The starting design was an antibody Fv that sat across a strand and a helix of its target, the small ubiquitin-related modifier (SUMO) from Solanum.

Target sequence: MSENRSPVDETTTIEIHVQSQDGSIIIFNVSPDTIIKKIFMIYCKKKQMDYKTVRFLFDGKRASPTKTIDEIGLKNGDQIVVVLHQDGGGFTN

Starting design: VH: QVQLVQSGAEVKKPGASVKVSCKASGYTFTSDVMNWVRQAPGQGLEWMGEIYVGYNITYYDEKFQGRVTMTRDTSISTAYMELSRLRSDDTAVYYCARDSWESNTPNDYWGQGTTVTVSS VL: DIQMTQSPSFLSASVGDRVTITCRASQSVTNLLAWYQQKPEKAPKRLIYKASNLESGVPSRFSGSGSGTEFTLTISSLQPEDFATYYCQQSGGYPYTFGQGTKLEIK

Structure prediction before any mutation:
């Protein structure tokens, strides 16, 4: 395969919008080859939440945490929505 | 033990760009977050944004979005902040400061500062 | 943005005095509040993190308290080396805003 550690990755980033339950949005700048779980871990750290207590949705479907931005199909300005994990019969979303 | 050493002073004309470097030592560079903070002459501190060094993920204050780029080179433990389309009110001392991932609090160690002067 | 307002902006006191600086947030930042000391021509130095935790190597005359929207930095017995400008900073929400600063002069 072709090289994938070129300096170009430092200048090629897109905005990913992460929307919290309260409607607030955090905008991260990421490269397309970023594993999306890295964004989820940062979000959980900043919100002081346990990763296991939340789900991350793209287009209403759970975003697979092991895929890259490109593999999920996220484009510049796309939104990830954070919802509470429904374990134990909580809220519907 | 933790040390952040920044590049030297810069004089720029309006419309140019500046790139400030911050070389880290005394800790695992890729495990923590690097913040950039500036201070105009006689003014307070202004947070610009941060880079999650190991992940190469950034967040910028909205007032700098589109003009600032924060990068790093992990092979030489160095973070960079580039500010483009400079104007006279970008004249300031620019600091890098380490954000400890474990403590989840900002700016426990600071670089010495880099003076950037923008004049016509 | 979360606005951080310090008071007073300027303070003059004598060696040995007890000094209190306050910082008010425009919305709750929980305990995610730090205090910094900056001397002329020097980088800031963090004194307190998470509202009340003293950094290693910082004299015990410094203390911090508060949560939510109201925070204080106290110097229990002012020393000559405490002449500086003091800043608070919240990290409860992006962007991580600073207060405008409190310049402390010693009589």
């Amino acid at each position: 395969m072709s090289e994938n550690r070129s300096p170009v990755d430092e200048t090629t980033t897109i905005e990913i919008h992460v929307q919290s339950q309260d409607g607030s949005i955090i905008i991260f700048n990421v490269s397309p080859d970023t594993i999306i779980k890295k964004i989820f871990m940062i979000y959980c750290k900043k919100k002081q939440m346990d990763y296991k207590t939340v789900r991350f949705l793209f287009d209403g479907k759970r975003a697979s945490p092991t895929k890259t931005i490109d593999e999920i199909g996220l484009k510049n300005g796309d939104q990830i929505v954070v919802v509470l994990h429904q374990d134990g019969g909580g809220f519907t979303n | 033990q933790v040390q952040l050493v920044q590049s030297g002073a810069e004089v720029k004309k309006p419309g140019a760009s500046v790139k400030v470097s911050c070389k880290a030592s005394g800790y695992t560079f890729t495990s923590d977050v690097m913040n950039w903070v500036r201070q105009a002459p006689g003014q307070g501190l202004e947070w610009m944004g941060e880079i999650y060094v190991g992940y190469n993920i950034t967040y910028y204050d909205e007032k700098f979005q589109g003009r600032v780029t924060m990068t790093r080179d992990t092979s030489i433990s160095t973070a960079y902040m580039e500010l483009s389309r400079l104007r006279s009110d970008d004249t300031a001392v620019y600091y890098c400061a380490r954000d400890s991932w474990e403590s989840n609090t900002p700016n426990d160690y600071w670089g010495q500062g880099t003076t950037v002067t923008v004049s016509s | 943005d979360i606005q951080m307002t310090q008071s007073p902006s300027f303070l003059s006191a004598s060696v040995g005095d007890r000094v209190t600086i306050t910082c008010r947030a425009s919305q709750s930042v929980t305990n995610l509040l730090a205090w910094y000391q900056q001397k002329p021509e020097k980088a800031p130095k963090r004194l307190i993190y998470k509202a009340s935790n003293l950094e290693s190597g910082v004299p015990s005359r410094f203390s911090g308290s508060g949560s939510g929207t109201e925070f204080t930095l106290t110097i229990s017995s002012l020393q000559p080396e405490d002449f500086a400008t003091y800043y608070c900073q919240q990290s409860g929400g992006y962007p991580y805003t600073f207060g405008q600063g409190t310049k402390l002069e010693i009589k």

Residues are numbered sequentially along each chain, not by an antibody scheme. In CDR-H2, heavy I57 lay between the target's strand (F28, V30) and helix (K38, I39, I42), while heavy T58 paired backbones with target N29. Heavy E50 and Y52 and light Y94 and Y96 surrounded target K46, and CDR-H3 reached target K45. All structures and effects on binding described here came from a prediction model, not from laboratory measurement.

Each candidate was built on the best design so far, called the template.

## Candidate 1

T to D at heavy position 58, with Y to D at light position 96, was predicted to be severely damaging. The old residues had hydrogen-bonded to target N29 and K46, respectively. No reliable pose emerged, so the aspartates' contacts were unknown.

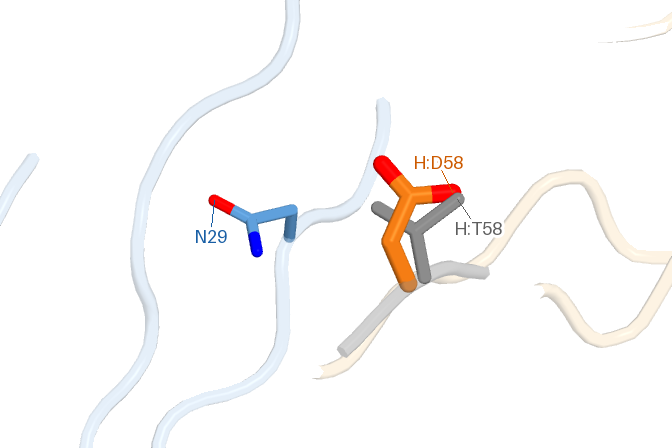
T to D at heavy 58 beside target N29, with the old side chain gray, the new one orange and the target blue. Each close-up shows one of several predicted models, with close polar atoms joined by dashes; some don't hold up in repeat predictions, and the text doesn't count them.

## Candidate 2

I to V at heavy position 57 and Y to F at heavy position 59 were expected to hurt badly. Heavy I57 had bridged strand and helix, and heavy Y59 had rested on target I26 and I27. Only a methyl and a hydroxyl were removed, yet the Fv could no longer be placed with confidence. Either loss could have been responsible.

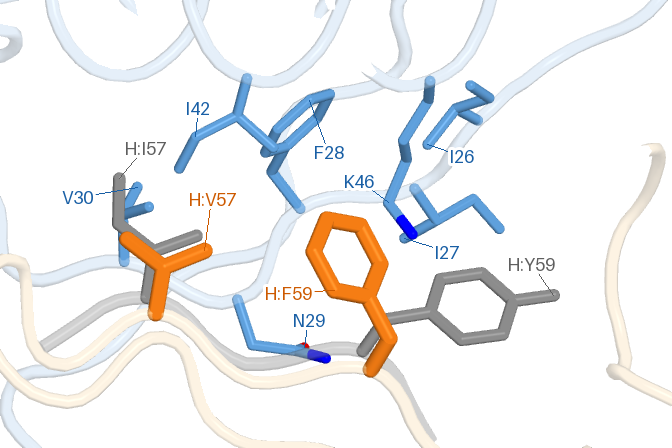
I to V at heavy 57 and Y to F at heavy 59, near target I26, I27, F28 and I42.

## Candidate 3

Combining Y to D at heavy position 55 with I to Q at heavy position 57 was predicted to be very damaging. Both original side chains had touched target K38 and I42. Polar replacements probably suited that largely nonpolar contact poorly, though there was no dependable structure to check.

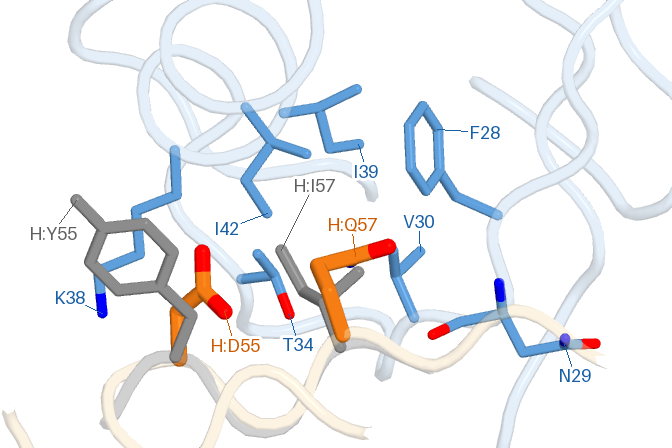
Y to D at heavy 55 and I to Q at heavy 57, overlaid on the template's pose near target F28, K38 and I42.

## Candidate 4

Y to K at heavy position 52 plus I to R at heavy position 57 was expected to hurt greatly. Heavy Y52 had leaned on target I42 and K46, next to heavy I57. The new pose was uncertain, but two positive charges would plausibly be unwelcome beside a lysine-rich helix.

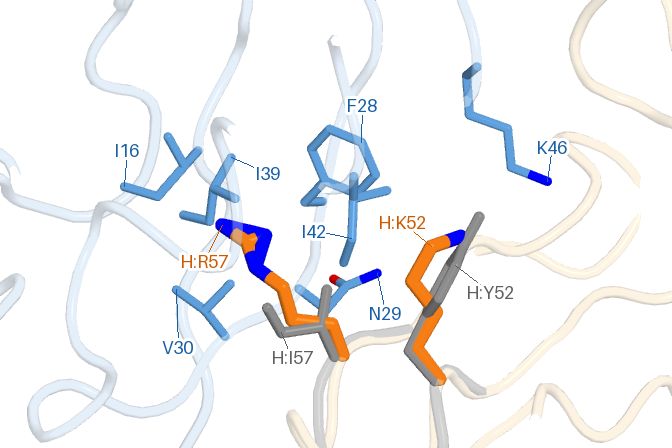
Y to K at heavy 52 and I to R at heavy 57, overlaid on the template's pose near target F28, I42 and K46.

## Candidate 5

I to P at heavy position 57 and W to E at heavy position 101 were predicted to be highly damaging. Heavy W101 had contacted target I42 and K45. Proline may have distorted CDR-H2, but with two substitutions and no trustworthy pose, the cause stayed open.

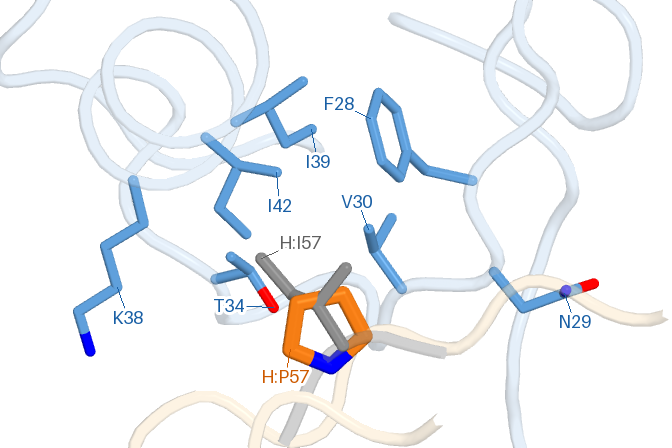
I to P at heavy 57, overlaid on the template's pose near target F28, V30 and I42.

## Candidate 6

Changing Y to D at heavy position 52 and Y to Q at heavy position 55 was expected to hurt severely. Between them, the rings had covered target K38, I42 and K46. Losing that cover on the helix may explain why no convincing complex was found.

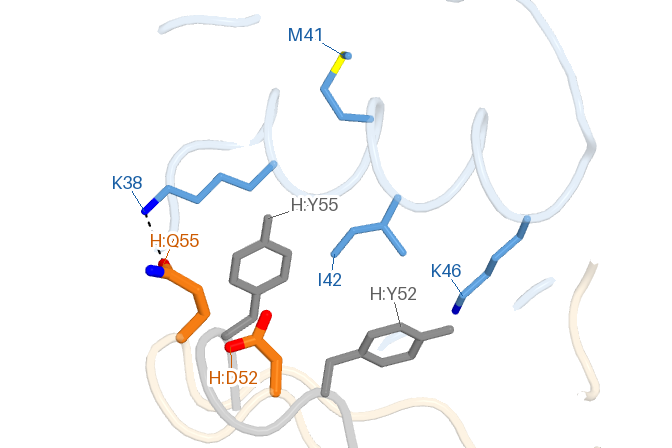
Y to D at heavy 52 and Y to Q at heavy 55, facing target K38, M41, I42 and K46.

## Candidate 7

T to N at heavy position 58 was predicted to be damaging. Asparagine kept the backbone pairing with target N29, but a further hydrogen bond from the binder's backbone to that residue disappeared. The side chain seemingly influenced how the backbone met the strand.

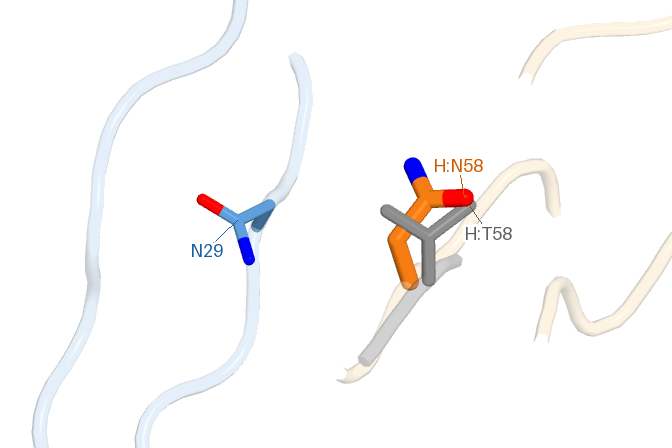
T to N at heavy 58, beside target N29.

## Candidate 8

On its own, T to D at heavy position 58 was expected to hurt badly. Threonine's bonding to target N29 gave way to an unresolved pose, perhaps because a carboxylate is costly to bury at a strand edge. This substitution could have accounted for candidate 1 by itself.

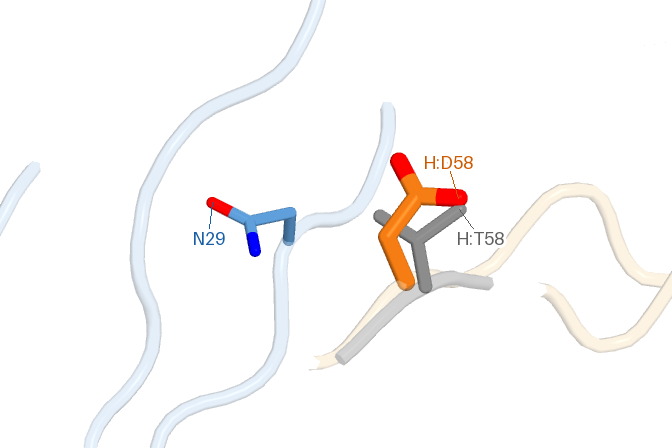
T to D at heavy 58, beside target N29.

## Candidate 9

T to S at heavy position 58, with Y to N at light position 96, was predicted to be advantageous. Serine preserved threonine's hydrogen bonds to target N29. Light N96 still hydrogen-bonded to target K46, without a ring pressing against it. The lysine may have gained room, although this pair could not separate the two effects. Both substitutions entered the template.

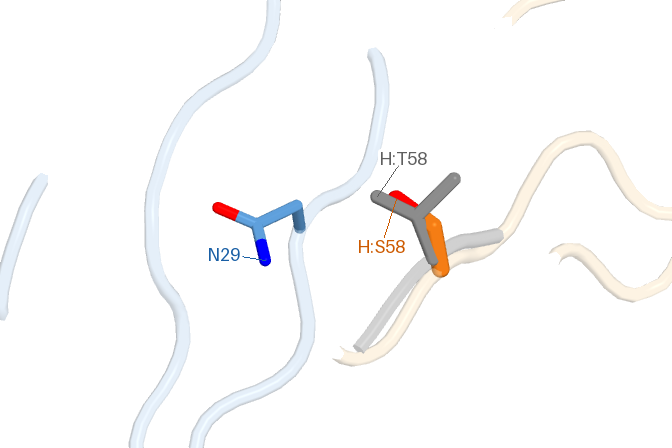
T to S at heavy 58, beside target N29.

## Candidate 10

Y to E at heavy position 52 was predicted to be strongly damaging. Glutamate still touched target I42, but heavy I57 lost target I39, heavy W101 lost target I42, and heavy Q65 lost its bond to target N29. Gains elsewhere, including a salt bridge from heavy E50 to target K46, did not compensate. A charge was probably a poor partner for isoleucine.

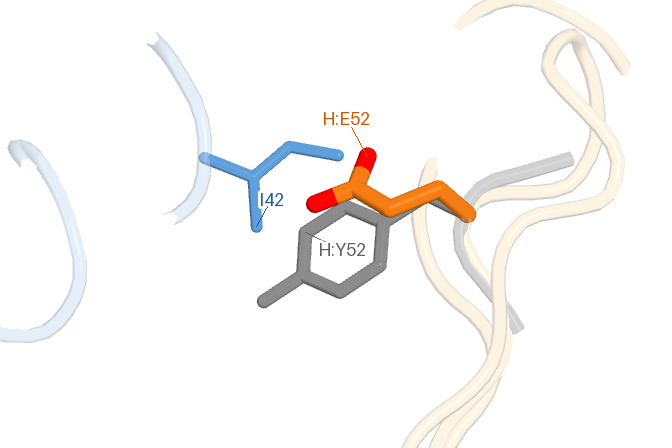
Y to E at heavy 52, against target I42.

## Candidate 11

W to Q at heavy position 101 was expected to help. Tryptophan had lain against target I42 and K45, whereas glutamine made no lasting contact. Heavy N56 gained a hydrogen bond to target S31, light G92 gained one to target Q48, and light Y94 reached target I42, while some heavy-chain contacts with target I42 and N29 vanished. Removing the bulky ring may have let the Fv settle differently. The substitution was carried forward.

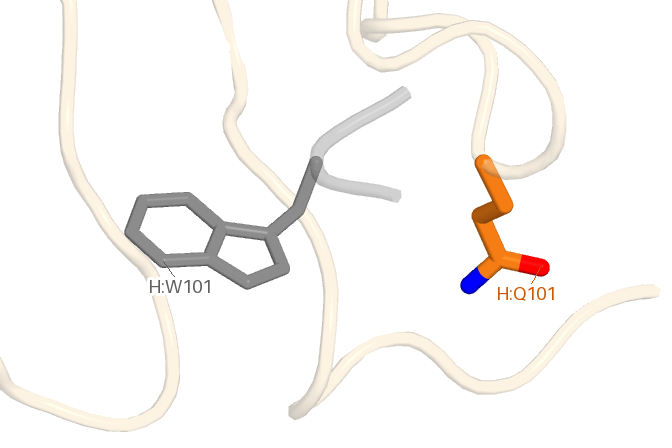
W to Q at heavy 101, with the old binder overlaid on the new pose and no target residue near enough to draw.

## Candidate 12

I to D at heavy position 57 with N to Y at light position 96 was predicted to be very damaging. No credible pose remained. Aspartate would put a charge where isoleucine had met target F28, V30 and I42, though the substitution beside target K46 could also have contributed.

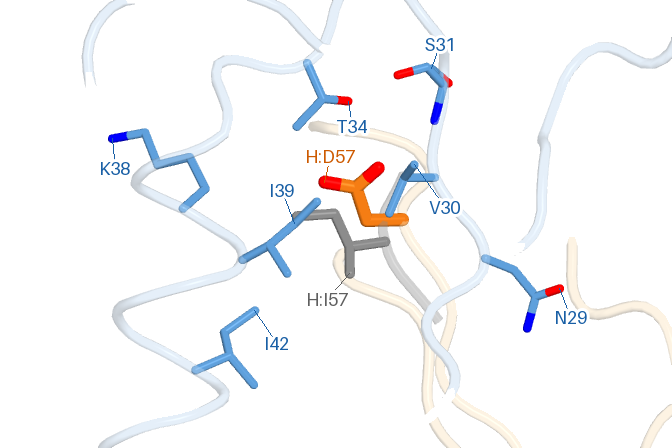
I to D at heavy 57, overlaid on the template's pose near target V30, T34, K38 and I42.

## Candidate 13

G to L at light position 92 and Y to R at light position 94 were expected to hurt greatly. The glycine backbone had bonded to target Q48, and the tyrosine had spanned target I26, F28, I42 and K46. Crowding or charge repulsion was plausible, but the modelled complex was too uncertain to tell.

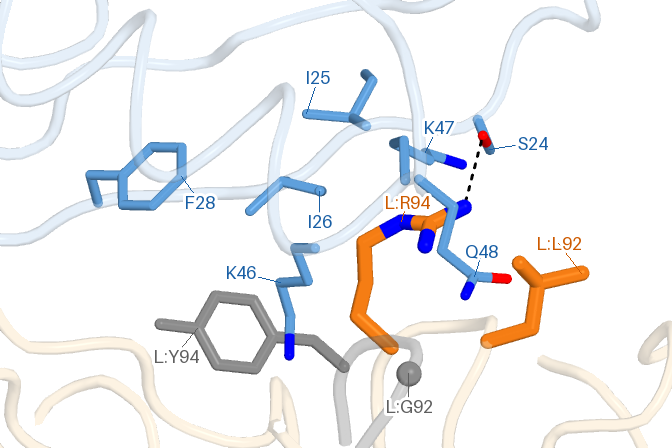
G to L at light 92 and Y to R at light 94, near target I26, F28, K46 and Q48.

## Candidate 14

Reverting N to Y at light position 96 was predicted to be severely damaging. Tyrosine kept the hydrogen bond to target K46 and added packing, but light S91 lost its backbone bond to that lysine and light Y94 lost target I42. This isolated the value of asparagine in this template, probably as a partner small enough to leave its neighbours in place.

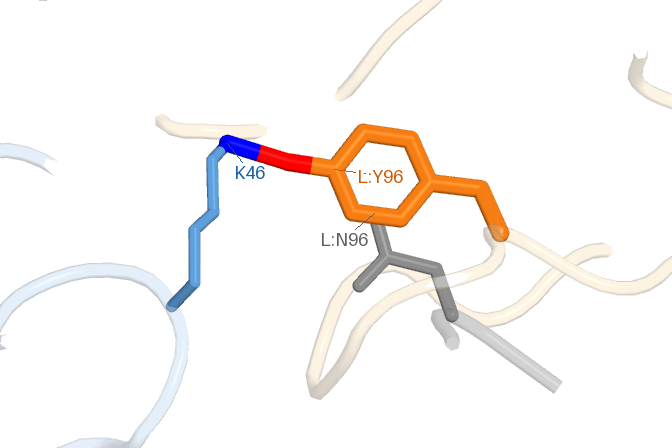
N to Y at light 96, beside target K46.

## Candidate 15

S to I at light position 28 plus Y to R at light position 94 was expected to hurt badly. The serine's backbone bond to target Q48 was lost. Arginine gave up target I26, F28 and I42 and put a positive charge next to target K46, which lost its bonds to light S91 and N96. Repulsion likely contributed, though arginine was never tested alone.

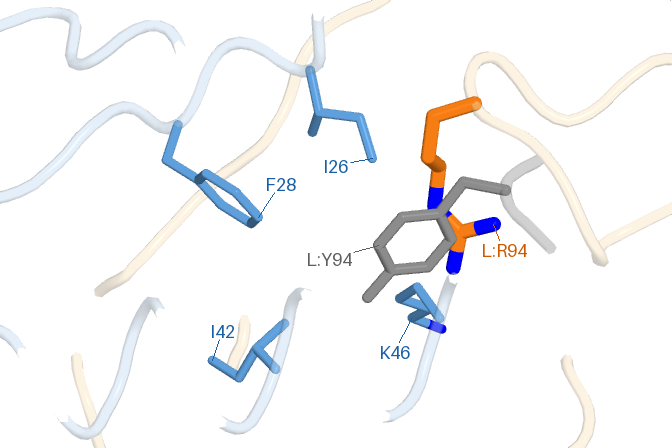
Y to R at light 94, near target I26, F28, I42 and K46.

## Candidate 16

Restoring S to T at heavy position 58 and N to Y at light position 96 was predicted to be highly damaging. Both positions kept their hydrogen bonds, but those from heavy N56, light S91 and light G92 to the target disappeared. Given candidate 14, the tyrosine was probably sufficient to explain the result.

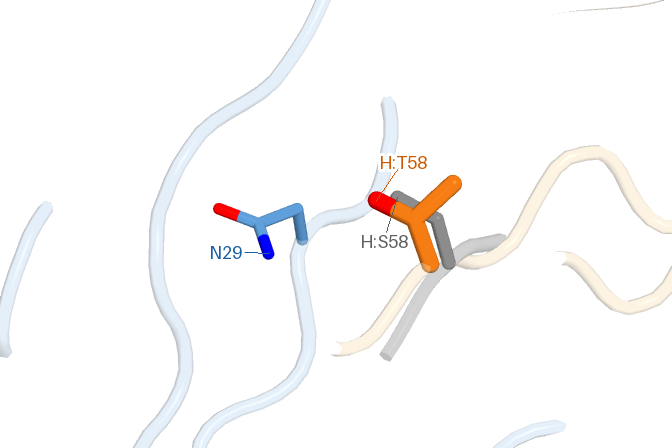
S to T at heavy 58, beside target N29.

## Candidate 17

Y to W at heavy position 55, with N to L at heavy position 107, was expected to help. Tyrosine had touched only target K38, while tryptophan also covered target I42 and made a backbone hydrogen bond with target T34. Heavy 107 had no persistent target contact before or after. The larger ring offered the visible explanation, but an indirect effect of leucine could not be excluded. Both were kept.

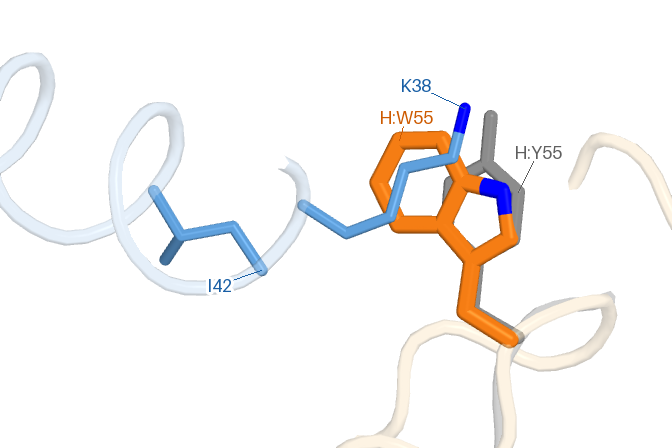
Y to W at heavy 55, against target K38 and I42.

## The resulting design

Candidate 17 was the best overall and was predicted to bind far better than the start. It carried heavy W55, S58, Q101 and L107, and light N96.

Final design: VH: QVQLVQSGAEVKKPGASVKVSCKASGYTFTSDVMNWVRQAPGQGLEWMGEIYVGWNISYYDEKFQGRVTMTRDTSISTAYMELSRLRSDDTAVYYCARDSQESNTPLDYWGQGTTVTVSS VL: DIQMTQSPSFLSASVGDRVTITCRASQSVTNLLAWYQQKPEKAPKRLIYKASNLESGVPSRFSGSGSGTEFTLTISSLQPEDFATYYCQQSGGYPNTFGQGTKLEIK

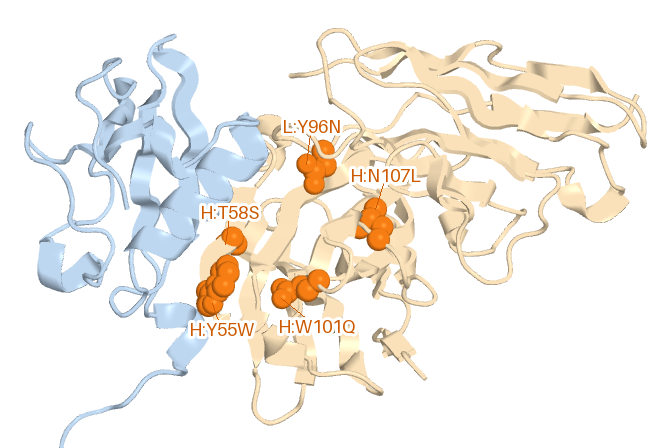
The final complex, with the target pale blue, the binder pale orange and side chains that differ from the start as orange spheres.

The predictions favored nonpolar cover for the target's strand and helix around F28 and I42: isoleucine at heavy 57, flanked by aromatic rings at heavy 52, 55 and 59 and light 94. Much of that evidence came from paired substitutions. At heavy 58, they favored a small hydroxyl side chain, with the backbone paired to target N29.

Target K46 was best served by a compact, neutral hydrogen-bonding partner at light 96, with nearby light-chain backbone free to reach target K46 and Q48. At heavy 101, glutamine was preferred to tryptophan despite touching less. The things to avoid were new charges on the nonpolar patch, positive residues near target K46, aspartate or asparagine at heavy 58, and a bulky ring at light 96.